Mutations in a minibinder against single-stranded DNA-binding protein

The target is single-stranded DNA-binding protein, with the sequence: MAGSLNKVILIGNVGRDPEIRTTGEGKKIINLSLATTETWKDRITSERKERTEWHRVVIFSEGLVSIVERYVTKGSKLYIEGSLQTRKWNDNSGQEKYTTEVVLQNFNSQLILLDHKNSNQNTQGSGHHEYKYPETKNHSFDHSDLDDEIPF

The starting binder, an 89-residue minibinder, is: SEEEELRAEAEEFIAMLRSGELEYTDESIYALPDFGFRIAPLEDAVRRAAGGPRERRAFRRFERRMDRLWERLSRALDRAEARARRRRQ

All structures and effects described here come from comparing computer predictions, and none has been measured.

The first step logs Tyr30→Arg and Ser74→Arg, and predicted affinity is about maintained. In the binder's second helix, Arg30 still lies against target Arg87, now as a like charge, and adds a salt bridge to target Glu101. In the third helix, Arg74 reaches target Glu19 and Arg21, where serine had no steady contact. Gains and repulsion may cancel. The starting design remains the template, the best so far on which each step builds.

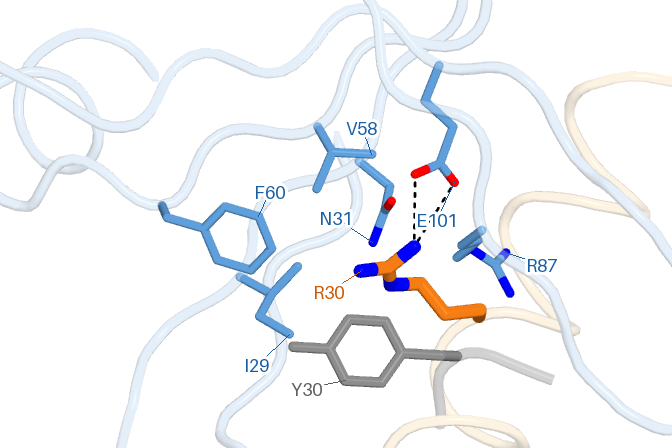
Tyr30→Arg near target Arg87 and Glu101, with the old side chain overlaid in gray, the new one in orange and target residues in blue. Only one of the repeated predictions is pictured each time, with dashes for its possible hydrogen bonds; a bond that most other predictions lack is treated as absent in the text.

The verdict on Gly36→Phe with Glu43→Lys is greatly reduced predicted binding. The model cannot place this variant reliably, so only the old contacts offer clues. Gly36 sits just off target Arg16 and Ser33, perhaps with no room for a ring. Glu43 forms salt bridges with target Arg16 and Lys74, which a lysine would be expected to repel. Both mutations are dropped.

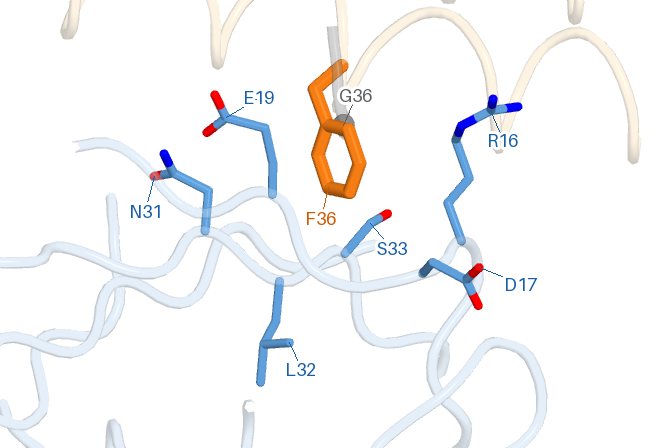
Gly36→Phe with target Arg16, Glu19, Asn31 and Ser33.

Ala31→Glu with Ile39→Gln is annotated as strongly affinity-reducing in the prediction, and is discarded. Again no dependable binding mode emerges. Both positions are in the second helix, where Ala31 has no steady target contact and Ile39 rests against target Arg16. Making both polar could disturb the helix's packing, but the contacts do not settle the cause.

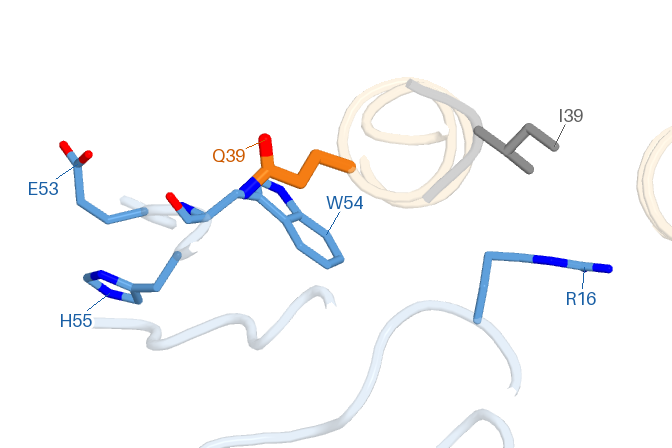
Ile39→Gln, overlaid on the template's pose, with target Arg16, Trp54 and His55.

In this model, Ile29→Asp and Tyr30→Trp appear to leave the binder worse at binding the target. Binder Ile29 fits against target Arg21, Thr23 and Ile29, and aspartate keeps only Thr23. Trp30 retains target Arg87 and adds Phe60. The lost hydrophobic packing at position 29 plausibly outweighs anything the larger ring offers. The template stands.

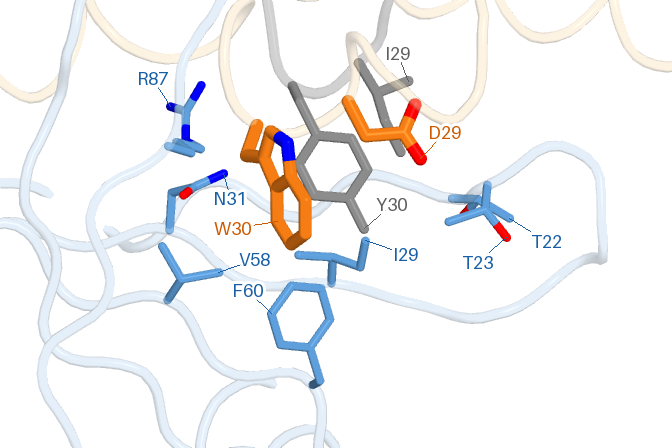
Ile29→Asp and Tyr30→Trp with target Thr23, Ile29, Phe60 and Arg87.

Basically, Ala31→His with Glu43→Arg pushes predicted binding sharply downward. The variant has no trustworthy pose and is set aside. Once more a positive side chain replaces the acid that pairs with target Arg16 and Lys74, which suggests charge repulsion, although His31 may contribute.

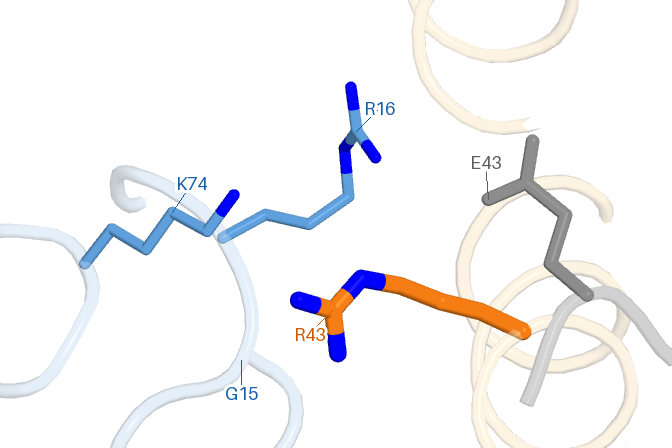
Glu43→Arg with target Gly15, Arg16 and Lys74.

Next come Ile39→Thr and Ala40→Lys, and modelled affinity is much worsened. The position of the binder becomes uncertain. In the template, Ile39 touches target Arg16 and the methyl group of Ala40 nestles against target Gly15 and Trp54. A long, positive lysine probably fits poorly in that tight spot near basic residues. Neither mutation is kept.

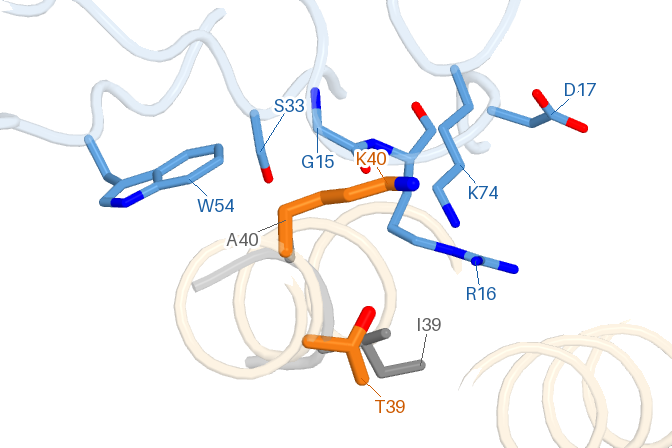
Ile39→Thr and Ala40→Lys, overlaid on the template's pose, with target Gly15, Arg16, Trp54 and Lys74.

For Pro41→Val with Ser74→Arg, the computed verdict is improved binding. Val41 lies on target Trp54 as the proline did, and it restores a backbone NH that may steady the second helix. Arg74 gains a salt bridge to target Glu19 and a backbone hydrogen bond with target Arg21, despite the latter's like charge. Arg74 brought no net gain alongside Arg30, so it cannot simply take the credit. Both mutations enter the template.

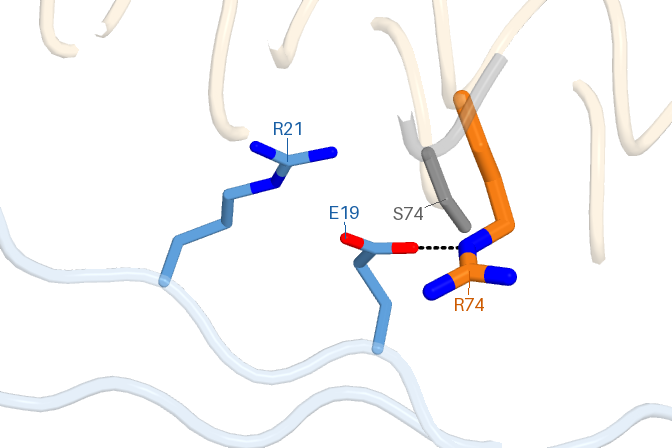
Ser74→Arg with target Glu19 and Arg21.

The annotation for Tyr30→Leu with Glu81→Lys is affinity-reducing, as predicted by the model. Leu30 keeps target Ile29 and gains Phe60, but exchanges packing against target Arg87 for a backbone hydrogen bond. In the third helix, Glu81 has a salt bridge to target Arg21, whereas Lys81 only grazes target Ile20 and Thr22. Losing that charge pair is a likely cost, and the template is unchanged.

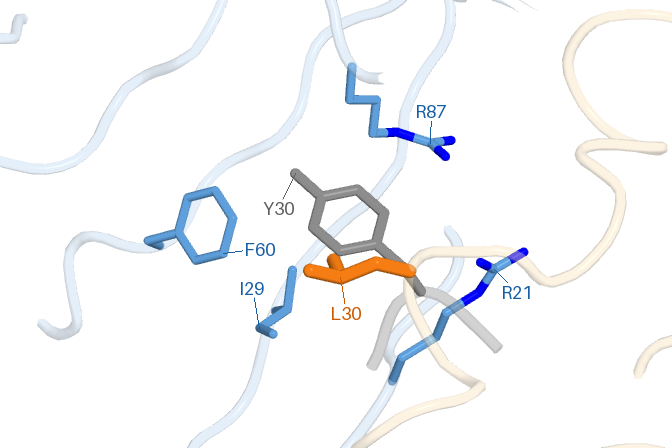
Tyr30→Leu with target Ile29, Phe60 and Arg87.

Together, Leu6→Ile, Pro33→Asn, Asp67→Tyr and Leu77→Tyr appear to make the modelled binder better at binding the target. Position 6, in the first helix, stays clear of the interface. Asn33 keeps target Asn31, Tyr77 keeps target Arg21, and Tyr67 gives up a salt bridge to target Arg16. The new contacts arise elsewhere: binder Glu27 and Ala31 settle against target Trp89, and Glu27 hydrogen-bonds to the backbone of target Asn90. Removing the proline may let the second helix seat differently, though no mutation is isolated. All four are carried forward.

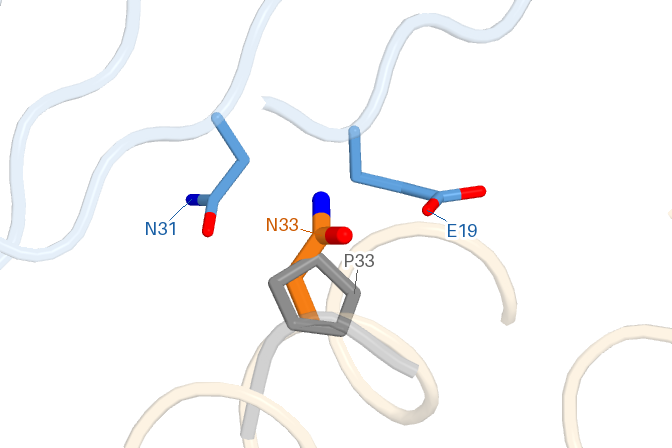
Pro33→Asn with target Glu19 and Asn31.

Phe13→Leu, Asn33→Tyr, Val41→Ile and Asp78→Gln push expected binding downward. Leu13 sits closer against target Asn92, Tyr33 spreads from target Asn31 onto Glu19 and Ile29, and Ile41 stays on target Trp54. However, neutral Gln78 loses the aspartate's salt bridge to target Arg21, and binder Tyr77 slips off the same arginine. The added packing apparently fails to compensate, so the set is dropped.

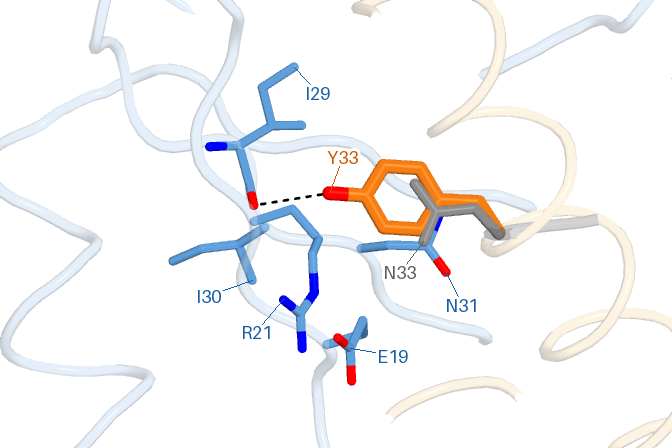
Asn33→Tyr, with the old binder overlaid, beside target Glu19, Ile29 and Asn31.

With Phe13→Gln and Glu27→Lys logged, predicted affinity is greatly worsened. Position 13 only brushes target Asn92 before and after. Lys27 loses the glutamate's hold on both target Trp89 and the Asn90 backbone, making it the likelier cause. Losses spread to the binder's Met16 contact with target Asn92, its Tyr24 hydrogen bond to target Thr22 and its Arg74 salt bridge to target Glu19. The template stays.

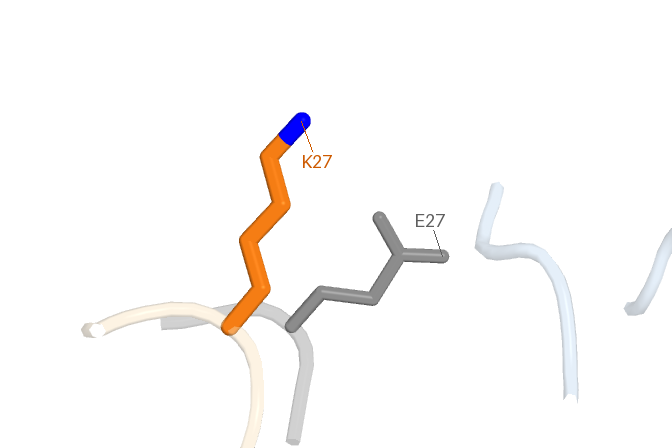
Glu27→Lys, with the old binder overlaid and no target residue near enough to be drawn.

The model's verdict on Asp26→Gln with Ala40→Asn is reduced binding. Gln26, early in the second helix, trades a faint contact with target Thr23 for packing on target Ile29. Asn40 keeps target Gly15 and Trp54 but loses Arg16, and nearby binder Glu43 loses its salt bridge to target Lys74. As with lysine, this suggests that position 40 has little room to spare. Both are discarded.

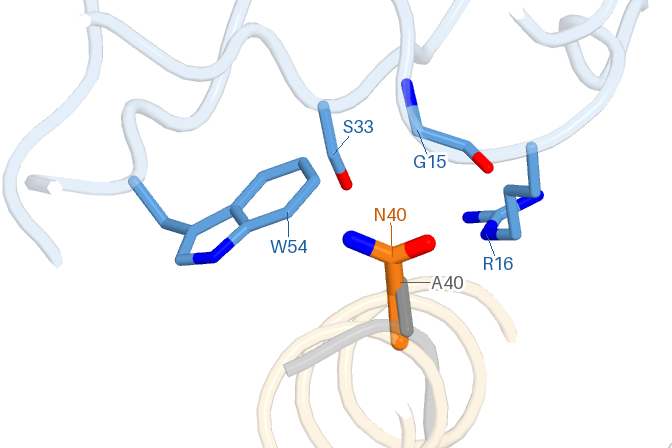
Ala40→Asn with target Gly15, Arg16 and Trp54.

Met16→Phe with Glu63→Asp is annotated as roughly affinity-neutral in the prediction. Phe16, in the first helix, meets target Asn92 as methionine did. The shorter Asp63, in the third helix, no longer reaches target Lys74, while binder Tyr24 picks up target Gly24. The lost salt bridge seems either dispensable or offset. The template is retained.

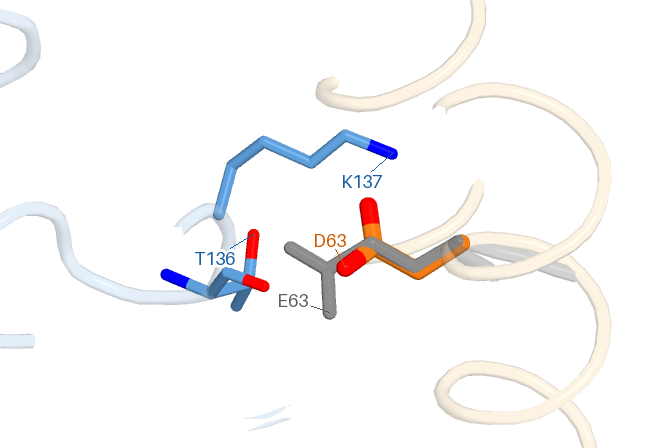
Glu63→Asp, with the old binder overlaid, and target Thr136 and Lys137.

In this model, Ala10→Gly and Ile39→Met seem to leave the binder better at binding the target. Position 10 in the first helix makes no steady target contact either way, and Met39 gives up isoleucine's light touch on target Arg16. Elsewhere, binder Arg74 gains packing on target Glu19 and a backbone hydrogen bond with target Arg21, while Tyr77 leaves that arginine. The mutated residues' own contacts do not explain the gain. Both join the template.

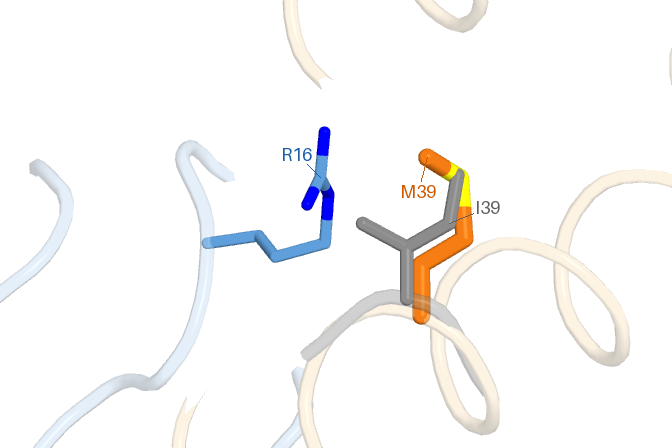
Ile39→Met, with the old binder overlaid, beside target Arg16.

Basically, Thr25→Ser with Arg74→Glu moves predicted binding almost nowhere. Loop position 25 has no steady target contact in either form. Glu74 keeps the backbone hydrogen bond with target Arg21, but replaces the salt bridge to target Glu19 with a like-charge encounter. Because this position lies between an acid and a base on the target, either charge may meet both attraction and repulsion. The template keeps Thr25 and Arg74.

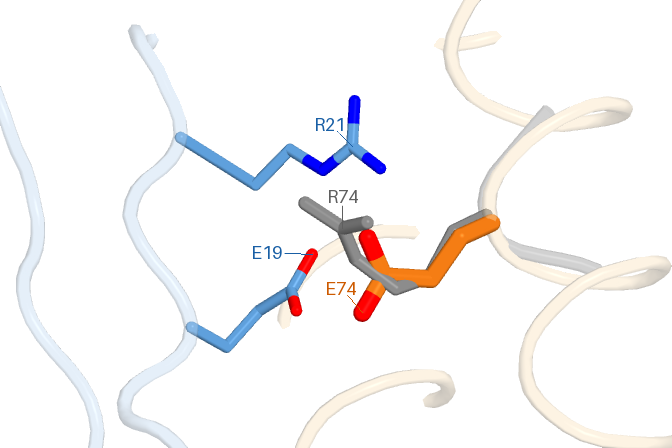
Arg74→Glu with target Glu19 and Arg21.

The next entry is Ala31→Phe, Ala50→Ser, Arg74→Lys and Asp78→Glu, and computed affinity is far worse. Phe31 extends beyond target Trp89 to Asp91 and Asn92, while binder Glu27 loses target Trp89 and Asn90, and Leu22 loses Asn92. The ring may be crowding its neighbors out. Lys74 and Glu78 merely skim target Arg21, forfeiting their predecessors' salt bridges to target Glu19 and Arg21, respectively. Loop position 50 stays out of contact. None is adopted.

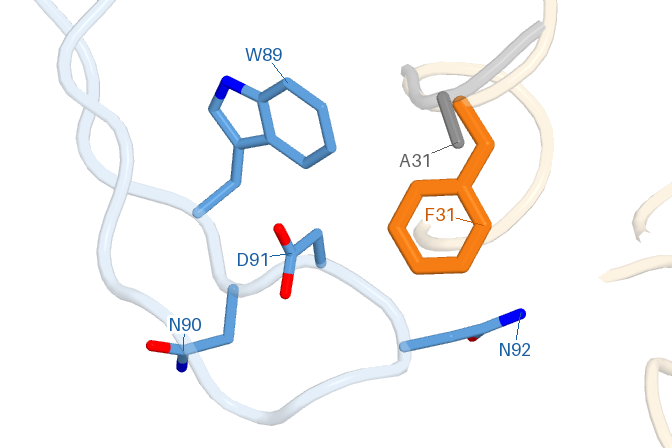
Ala31→Phe with target Trp89, Asn90, Asp91 and Asn92.

On Glu27→Asp, Ala31→Val, Ala50→Pro and Arg88→Gln, the verdict is sharply reduced binding in the model. Asp27 keeps target Trp89 and Asn90, with a further hydrogen bond to the latter, and Val31 adds target Asp91 to Trp89. Pro50 makes no steady contact, and Gln88 loses a marginal one with target Gly24. The whole pose shifts, parting binder Leu32 from target Glu19 and breaking Arg74's backbone hydrogen bond with target Arg21. That displacement may cost more than the local gains return. The template stands.

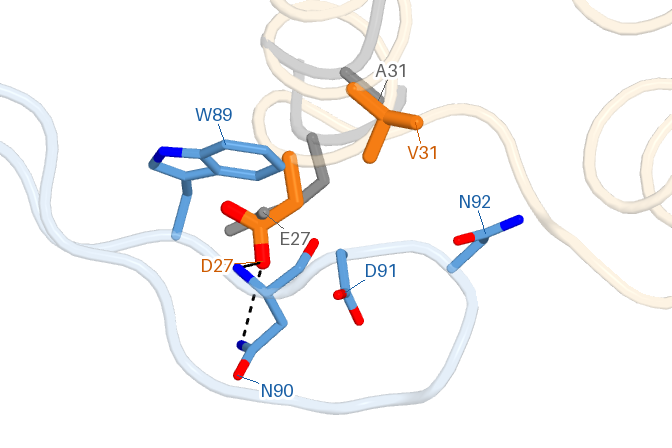
Glu27→Asp and Ala31→Val with target Trp89, Asn90 and Asp91.

Leu22→Pro, Ala31→Arg, Asn33→Phe and Asp34→Asn are annotated as affinity-reducing in the prediction. Pro22, in a loop, loses target Asn92. Arg31 leaves target Trp89 to hydrogen-bond with the Asn90 backbone, and binder Glu27 and Tyr30 also lose Trp89. Phe33 covers target Glu19, Arg21, Ile29 and Ile30 as well as Asn31, but Asn34 turns the salt bridge to target Arg56 into a hydrogen bond. The broader packing seems not to repay these losses, and the mutations are dropped.

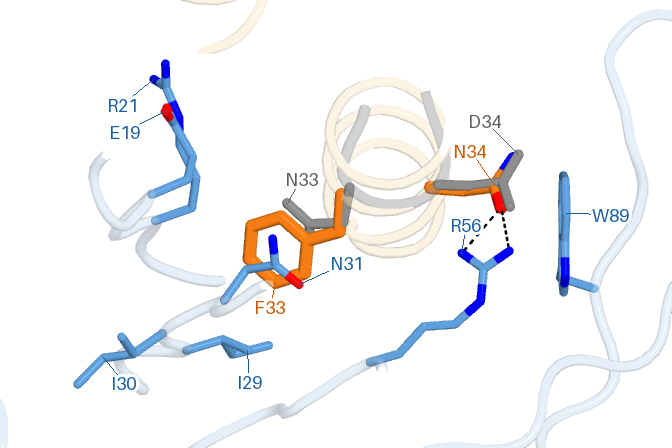
Asn33→Phe and Asp34→Asn with target Glu19, Arg21, Asn31, Arg56 and Trp89.

The best design overall is the template carrying Leu6→Ile, Ala10→Gly, Pro33→Asn, Ile39→Met, Pro41→Val, Asp67→Tyr, Ser74→Arg and Leu77→Tyr. It is predicted to bind far better than the start, with a confidently modelled interface.

Its sequence is: SEEEEIRAEGEEFIAMLRSGELEYTDESIYALNDFGFRMAVLEDAVRRAAGGPRERRAFRRFERRMYRLWERLRRAYDRAEARARRRRQ

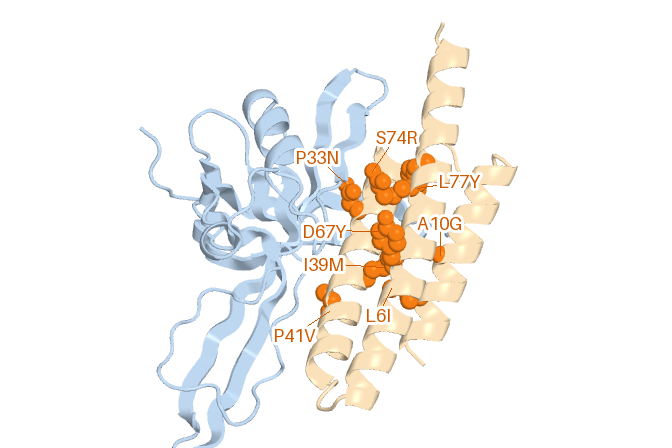
The whole final complex, with the target in pale blue, the binder in pale orange and side chains that differ from the start as orange spheres.

The predictions favor a binder whose second helix lies closely along the target's strands, though every step combines mutations and individual preferences remain inferences. Hydrophobic binder residues carry much of this interface: Ile29 against target Arg21 and Thr23, Tyr30 against target Arg87 and Trp89, and Ala40, Val41 and the never-mutated Phe37 around target Trp54. Binder Glu27 and Ala31 complete the contact with target Trp89. Small side chains seem best at positions 31, 36 and 40, and the improving steps include replacing the prolines at 33 and 41.

The models also favor acids facing the target's basic residues: binder Asp34 at target Arg56, Glu43 at target Lys74, and Asp78 and Glu81 at target Arg21. Binder position 74 appears to accept arginine or glutamate, and the salt bridges from positions 63 and 67 can be lost without a net predicted penalty. The changes to avoid, on these predictions, are positive charge at binder positions 27, 43 and 81, an acid at 29, bulk at 31, 36 and 40, and extra aromatic packing at 33 that comes with the loss of a salt bridge to target Arg21 or Arg56.